The target is the transcriptional regulator MraZ from Algimonas.

Target sequence: MFLSTSTNTIDAKGRTSVPSAFRDTVGDDAAIFVWPSMRGEFLEGGGKALMESIQCEIFDRVSDGSLSPEQAEAQQVMLLGEARRLGYDKTGRFVLPEAFRDHAALTDAATFVGLGNRFQIWNPAAHENRKAEMRERVKNTPLVMGIVRPS

Starting binder sequence: SQDARFEMLFQLLKDQIEFYLEYYSPDDDDESRLQYRRIMRQLKKVYQHASTDAQKEEVASLRRDFLAQ

The predicted pose of the binder on its target:
Amino acid sequence: MFLSTSTNTIDAKGRTSVPSAFRDTVGDDAAIFVWPSMRGEFLEGGGKALMESIQCEIFDRVSDGSLSPEQAEAQQVMLLGEARRLGYDKTGRFVLPEAFRDHAALTDAATFVGLGNRFQIWNPAAHENRKAEMRERVKNTPLVMGIVRPS
Amino acid sequence: SQDARFEMLFQLLKDQIEFYLEYYSPDDDDESRLQYRRIMRQLKKVYQHASTDAQKEEVASLRRDFLAQ
């Protein structure tokens, strides 16, 4: 699982690092798959298992009729067509494409946010604002951890 | 739209086979074996969606190419 939040610098050539905890999750593949989010100015990503999961879900829904061929093509273009495989070295260094840095408004640092089977990459200031917003949502919602729901 | 569904499934299957050959090894990795079995199940499913002899032959040819890898 991709867990924890960490912030790494981006150098003048656009190089940054995949957090060591994320590298443990990716394993020997030594690569991440990243795409610009359609939901905001941040990047979405995961390992090859996430990419397989997305492809399998599209296939299954076309096969069972819950997704039309036209809808499947749109998802291929918007997710798979925009995705990049980014290989990293032994210390987790990789080049984050300029188009991705532009989409997420990244300059000298990037915040990596683990979300279980996937992660996000954020501008650090934007992530702090988003985190404050999420903290307010949690105050008004029963927490999953250690809370027993009534039947 | 039966033909359109078949063509989309066939294209999705080809893309997934290409992804498998690029990023997985058929060697001892448990995940690679799992994905190999999934592709074999998808081949069977696409064959079941084929309605013409030409479509069935396309799937059979793809299967032969995959097994020869």
């Amino acid at each position: 699982m991709f867990l924890s939040t960490s912030t790494n610098t981006i150098d003048a050539k656009g190089r940054t690092s995949v957090p060591s905890a994320f590298r443990d999750t990716v394993g020997d593949d030594a690569a991440i798959f990243v795409w610009p989010s359609m939901r905001g100015e941040f990047l979405e990503g995961g390992g090859k298992a996430l990419m397989e999961s997305i492809q399998c879900e599209i296939f299954d829904r076309v096969s069972d009729g819950s997704l039309s061929p036209e809808q499947a093509e749109a998802q291929q273009v918007m997710l798979l067509g925009e995705a990049r495989r980014l290989g990293y070295d032994k210390t987790g260094r990789f080049v984050l494409p300029e188009a991705f840095r532009d989409h997420a408004a990244l300059t000298d640092a990037a915040t990596f946010v683990g979300l279980g089977n996937r992660f996000q990459i954020w501008n650090p200031a934007a992530h702090e604002n988003r985190k404050a917003e999420m903290r307010e949502r949690v105050k008004n919602t029963p927490l999953v951890m250690g809370i027993v729901r009534p039947s | 739209s039966q033909d359109a569904r078949f063509e989309m499934l066939f294209q999705l299957l080809k893309d997934q086979i290409e992804f498998y050959l690029e990023y997985y090894s058929p060697d001892d990795d448990d995940e690679s074996r799992l994905q190999y079995r999934r592709i074999m199940r998808q081949l069977k499913k696409v064959y079941q969606h084929a309605s013409t002899d030409a479509q069935k032959e396309e799937v059979a040819s793809l299967r032969r190419d995959f097994l020869a890898q």

Nothing here is measured in a laboratory: every structure and every outcome is a computed prediction.

How does predicted binding shift if the binder takes on R5->Y and F19->Y, both in its first helix? It is expected to weaken relative to the reference, meaning the best design so far, so the starting binder stays. Y5 loses arginine's hydrogen bond to the target's V62 backbone. F19 rests against target F33, K48, M51 and E52, whereas Y19 keeps only E52 and a hydrogen bond to the K48 backbone. The added hydroxyl may suit this partly hydrophobic patch poorly, though either replacement could be responsible.

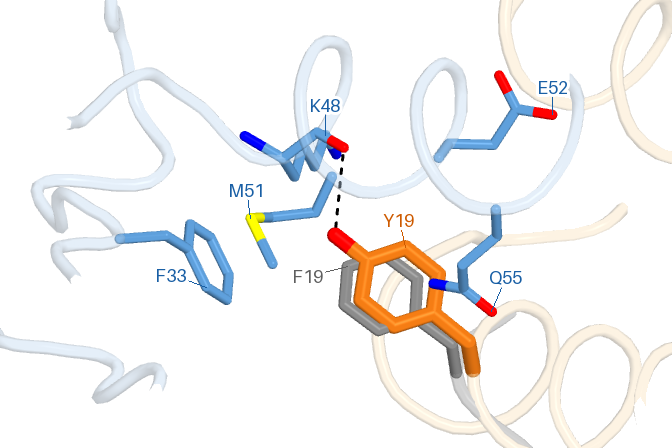
F19->Y near target F33, K48, M51 and E52, with the old side chain gray, the new one orange and target residues blue. Each close-up shows one of several predicted models, with close polar atoms joined by dashes; only those that persist from model to model count as bonds in the text.

True or false: a design with Q2->K, R5->Q and Y23->E, all in the first helix, is expected to bind about as well as the reference? False; it is predicted to bind better and becomes the reference. E23 keeps tyrosine's contacts with target F33 and K48, and its negative charge turns simple packing against target R85 into a salt bridge. Q5 hydrogen-bonds to the backbone of target S63 as well as V62. Both plausibly help, while position 2 has no lasting contact before or after.

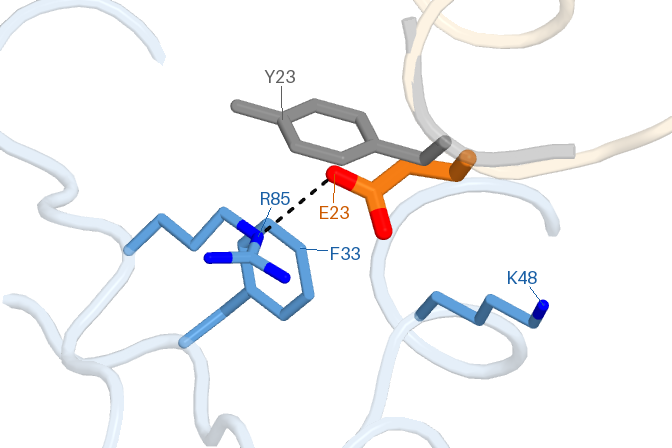
Y23->E near target F33, K48 and R85.

Is a design with L12->R, R38->L and K45->L worth making for tighter predicted binding? No, it is expected to bind far worse, and it is dropped. In the reference, L12 nestles among target I58, F59, V62 and Q76, while on the second helix R38 pairs with target E52 and K45 leans on F59. The design cannot be placed reliably, so its contacts are unknown. Putting a charge in a hydrophobic site and removing a salt bridge are both plausible costs.

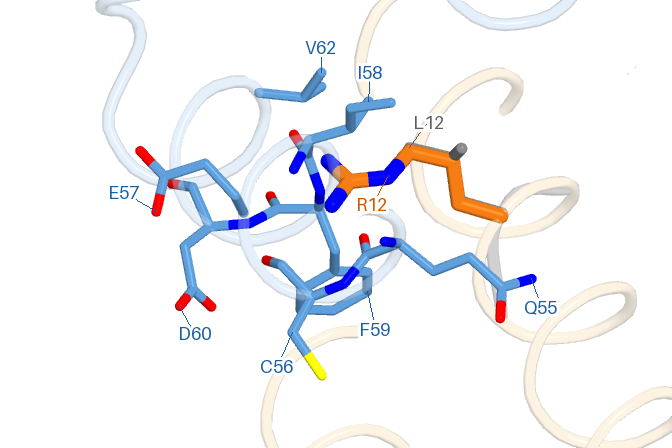
L12->R laid onto the reference pose, near target I58, F59 and V62.

Is a design with M8->K and Q35->S predicted to bind worse than the reference? No, it is expected to bind better and takes over as the reference. In the first helix, M8 offers only packing, against target V62, P69, A72 and E73. Lysine's carbon chain still covers V62 and P69, while its charged tip adds a salt bridge to E73 and a hydrogen bond to Q76, which may explain the gain. On the second helix, the smaller S35 preserves glutamine's hydrogen bond to target E52.

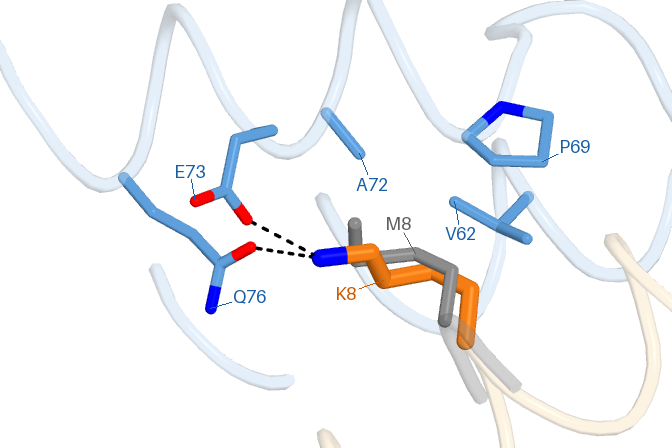
M8->K near target V62, P69, E73 and Q76.

Do F19->I and E23->H make the modelled binder less effective? Yes, far less in the prediction, and neither is kept. I19 abandons the patch that phenylalanine covers and only grazes target Q55. H23 loses the salt bridge to target R85 and the backbone hydrogen bond to K48. A shorter, branched side chain probably cannot stand in for the flat ring, and histidine has no negative charge to offer arginine.

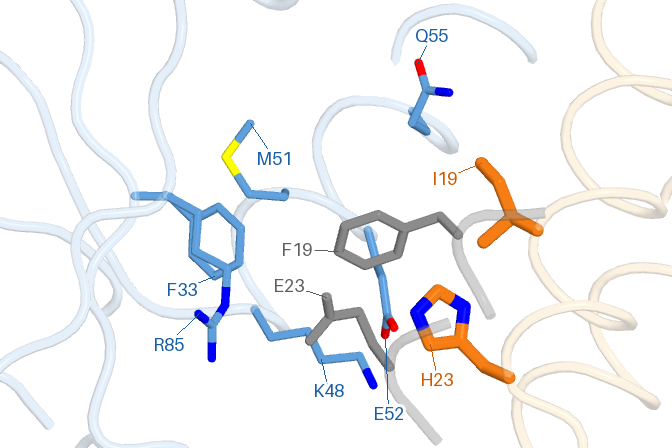
F19->I and E23->H near target F33, K48, M51 and R85.

What happens to computed binding with L9->F and L12->F? It is predicted to weaken greatly, so both leucines stay. They sit a turn apart on the first helix and share target F59 and V62, with L9 also reaching S63. No dependable bound structure emerges for the design. Phenylalanine is hydrophobic too, so the trouble may be shape, with two rigid rings crowding a surface that fits leucines.

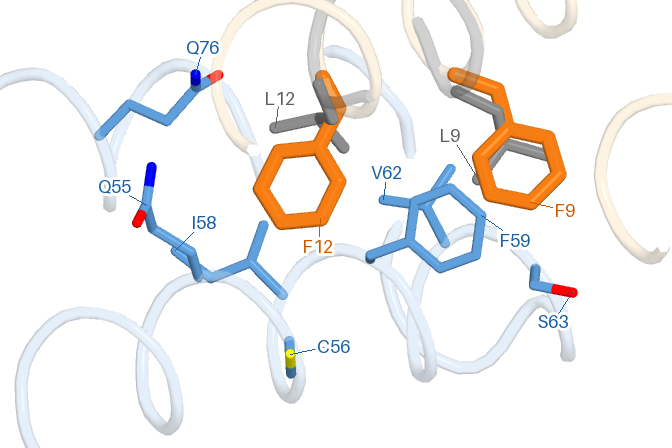
L9->F and L12->F laid onto the reference pose, near target I58, F59 and V62.

A design with Q5->H and Q42->L is expected to bind about as well as the reference: true or false? False; its predicted binding is far worse, and it is discarded. In the reference, Q5 hydrogen-bonds to the backbone of target V62 and S63, and Q42, on the second helix, lies against F59. Histidine may not reproduce the reach of glutamine's amide, but the design's position on the target is too uncertain to blame either replacement.

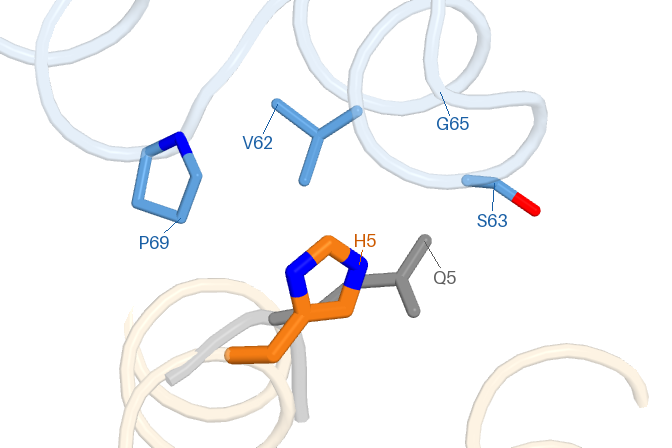
Q5->H laid onto the reference pose, near target V62 and S63.

Would D15->Y with E23->D be worth synthesizing for a tighter predicted hold? No, this design is expected to bind worse, and the reference stands. Position 15, in the first helix, only brushes target Q55 and Q76 with either side chain. D23 keeps the negative charge but pairs with target K48 instead of R85, and the backbone hydrogen bond to K48 disappears. Aspartate, one carbon shorter, may be unable to reach the arginine.

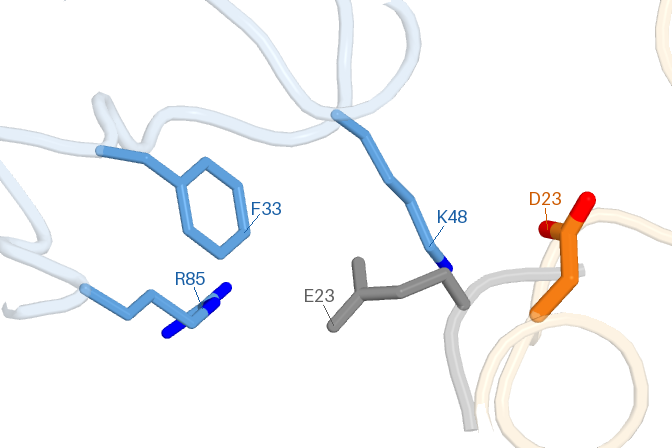
E23->D near target F33, K48 and R85.

Should A4->F with E31->D be expected to bind worse than the reference? Yes, it is predicted to be worse and is set aside. Near the start of the first helix, F4 has only the glancing contact with target P69 that alanine has. On the second helix, D31 loses glutamate's faint contact with target K48. Such small contact changes do not explain the result.

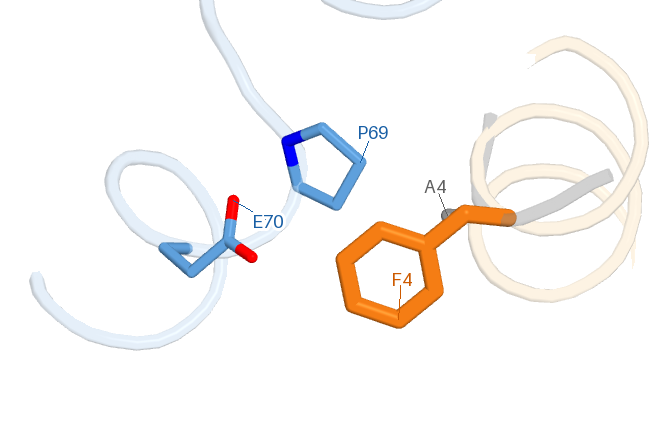
A4->F near target P69 and E70.

Is combining Q5->R with F19->D predicted to make the binder less effective? Yes, the computed binding is far poorer, and both are rejected. With no trustworthy bound arrangement, only the old contacts offer clues. Aspartate removes the ring that covers target F33 and M51 and puts a negative charge near E52. Arginine, the starting residue at position 5, may also give up glutamine's hydrogen bond to target S63.

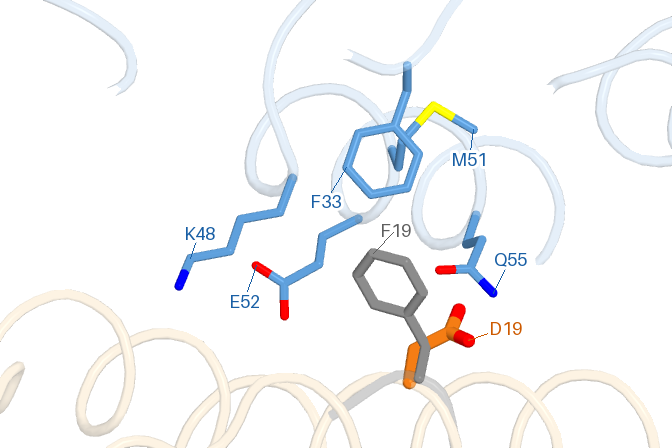
F19->D laid onto the reference pose, near target F33, M51 and E52.

How is modelled binding affected by K8->V together with F19->D? It is expected to become far weaker, leaving the reference unchanged. V8 still touches target V62 and P69 but has no polar tip for E73 or Q76. D19 exchanges all of phenylalanine's packing for a hydrogen bond to target Q55. The design thus loses charge where it seems useful and gains it where a hydrophobic ring seems to fit.

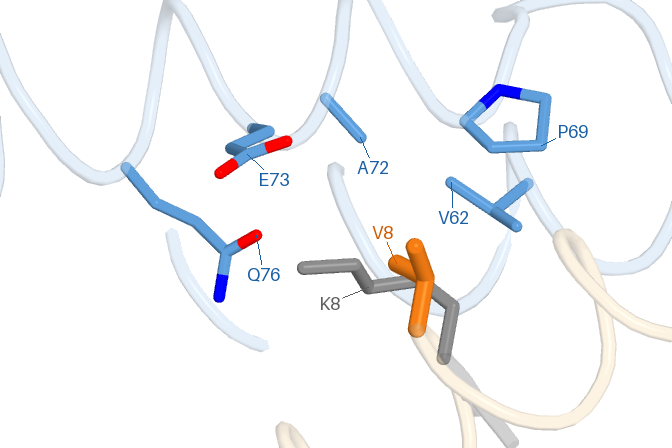
K8->V near target V62, P69, E73 and Q76.

Is it true that a design with Y24->F and R38->K is expected to bind about as well as the reference? No, it is predicted to bind better and becomes the new reference. In the first helix, F24 loses tyrosine's hydrogen bond to target E52 but still lies against K48 and E52. K38 keeps the salt bridge to E52 while leaving C56. Nearby, the binder's F19 gains contact with target Q55, and its E23 with F33 and K48. The helix may settle more snugly, though neither replacement can be credited alone.

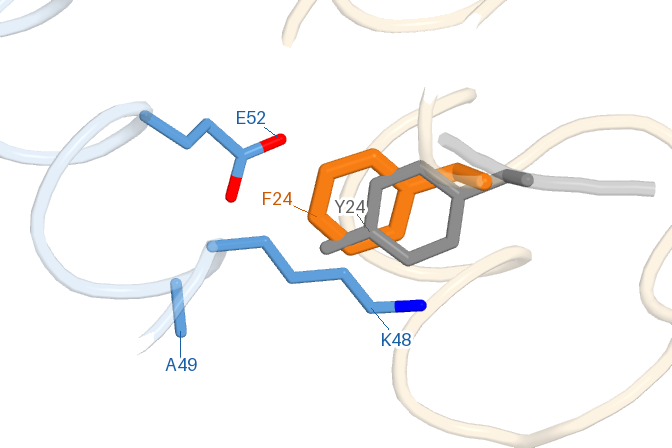
Y24->F near target K48, A49 and E52.

Is a design with L13->K and Q16->D a good candidate for tighter computed binding? No, it is predicted to bind far worse and is not kept. In the middle of the reference's first helix, L13 skims target F59 and Q16 rests on Q55. The design finds no reliable placement. New charges beside these uncharged partners may be costly, and L13 may also help hold the binder's own fold.

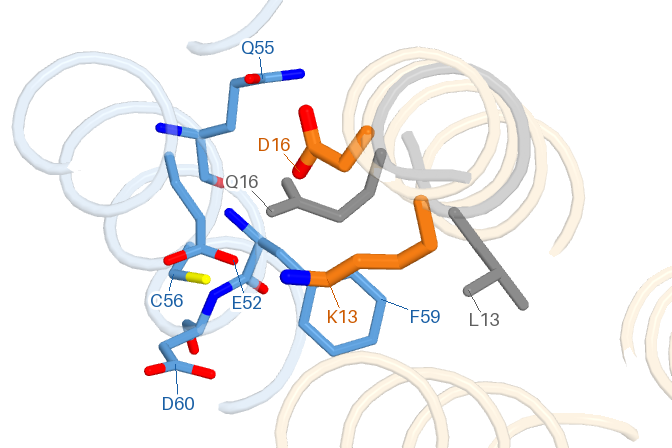
L13->K and Q16->D laid onto the reference pose, near target E52, Q55 and F59.

Is a design with K45->I and H49->K, both on the second helix, expected to bind worse than the reference? No, predicted binding is about the same, and the reference is retained. I45 leans on target F59 as lysine does, suggesting that this contact needs carbon surface more than charge. H49 touches and hydrogen-bonds to target S63, and K49 bonds to that residue's backbone instead, so both jobs are still done.

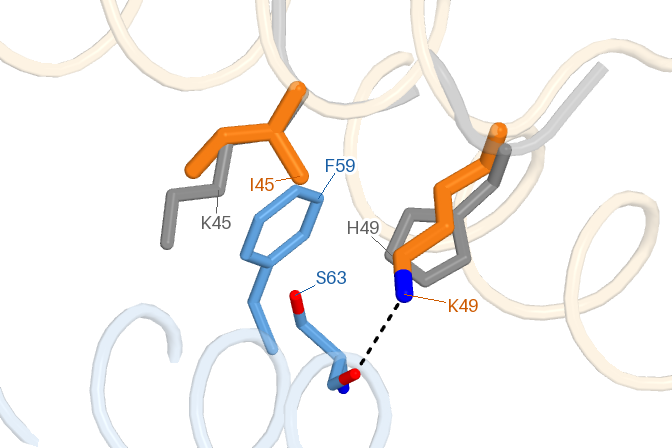
K45->I and H49->K near target F59 and S63.

Do Q16->N and F19->W leave the modelled binder less effective? Yes, far less according to the prediction, so both are dropped. N16 hydrogen-bonds to target Q55 where glutamine rests against it. W19 retains target K48, M51, E52 and Q55 but loses F33. The binder's Q5, L12 and E23 also shed contacts, suggesting that the larger ring, the shorter amide or both shift the whole helix.

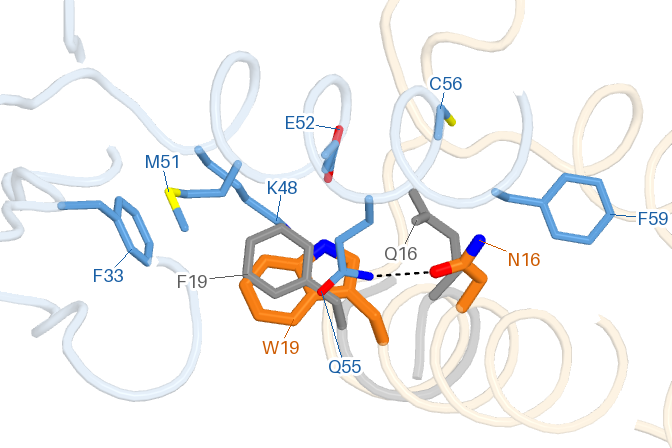
Q16->N and F19->W near target F33, M51, E52 and Q55.

Which way does predicted binding move with Q5->R and F24->L? It is expected to weaken sharply, and the reference holds. R5 hydrogen-bonds to the backbone of target V62 and L67 and touches P69, but loses S63. L24 no longer holds any steady contact, where phenylalanine lies against target K48 and E52, and the binder's F19 slips off target F33. Leucine may be too small to support this end of the interface.

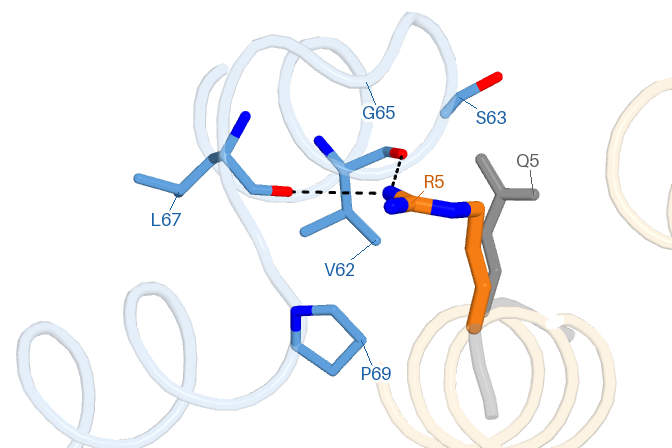
Q5->R near target V62, S63, L67 and P69.

True or false: L9->M with L12->P leaves computed binding about equal to the reference? False; it is expected to be far worse, and the leucines remain. The design yields no credible complex to inspect. Methionine might cover target F59 and V62 much as L9 does. Proline, lacking a backbone hydrogen-bond donor, tends to break a helix and is the likelier culprit, though it is not tested alone.

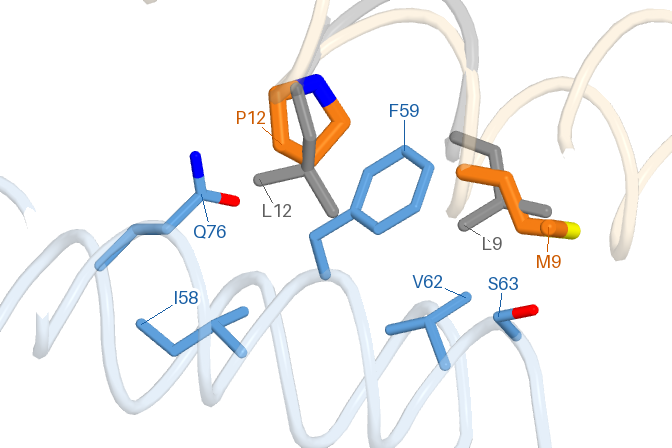
L9->M and L12->P laid onto the reference pose, near target I58, F59 and V62.

Does a design with Q5->R and Q16->N merit synthesis if tighter predicted binding is the goal? No, it is expected to bind far worse and is discarded. Its placement is uncertain, so neither glutamine's contacts, with the target's V62 and S63 backbone or with Q55, can be assumed to survive. Both replacements also appear in earlier poorly rated designs, which suggests that glutamine's length suits these sites, although neither is isolated.

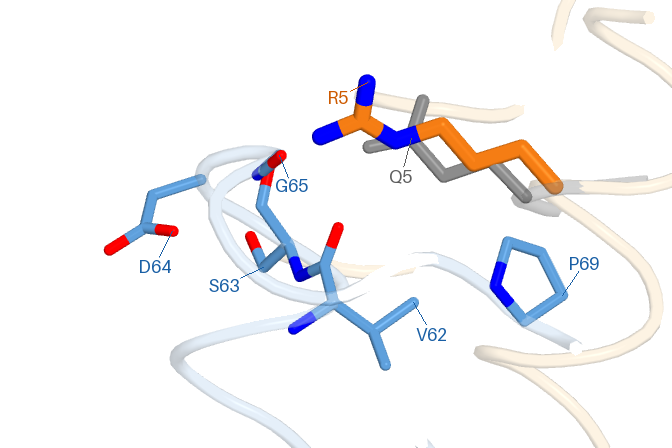
Q5->R laid onto the reference pose, near target V62, S63 and P69.

Should a design with F19->M and E23->Y be expected to bind worse than the reference? Yes, it is predicted to be worse and is not adopted. M19 still reaches target M51, E52 and Q55 but misses F33 and K48. Y23, the starting residue, keeps the backbone hydrogen bond to K48 and touches F33 and R85, without glutamate's salt bridge. Similar bulk apparently does not make up for the lost ring and charge.

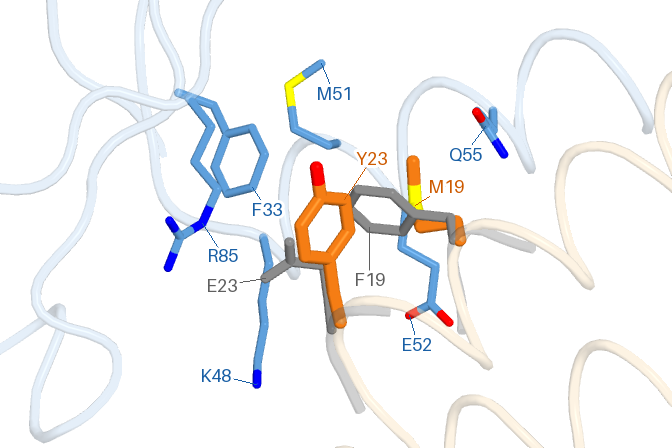
F19->M and E23->Y near target F33, K48, M51 and R85.

The best design overall carries Q2->K, R5->Q, M8->K, Y23->E, Y24->F, Q35->S and R38->K. It is predicted to bind far better than the starting binder, with a confidently modelled interface.

Final binder sequence: SKDAQFEKLFQLLKDQIEFYLEEFSPDDDDESRLSYRKIMRQLKKVYQHASTDAQKEEVASLRRDFLAQ

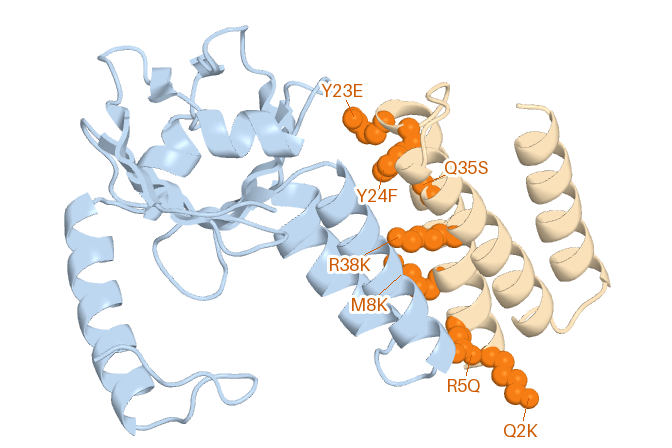
The whole final complex, with the target pale blue, the binder pale orange and side chains that differ from the start as orange spheres.

The predictions favor a binder whose first helix carries most of the interface. At its center, leucines at 9 and 12 cover target F59 and V62, glutamine at 16 meets Q55, and phenylalanines at 19 and 24 lie against K48 and E52, with F19 also reaching F33 and M51. Around these, they favor polar side chains of the right length: glutamine at 5 for the target's V62 and S63 backbone, lysine at 8 for E73 and Q76, and glutamate at 23 for R85.

From the second helix, the binder's S35 and K38 engage target E52, R41 pairs with D60, and Q42, K45 and V46 surround F59, while positions 45 and 49 appear to allow some variety. The binder's loop residue D27 pairs with target K48, though it sits near the like-charged D29.

Because replacements are always tested together, each warning is an inference. Still, the predictions argue against charge, aromatic bulk or proline at binder position 12, every tested alternative to F19, shorter side chains at 16, 23 and 24, and giving up the charges at 8 and 23.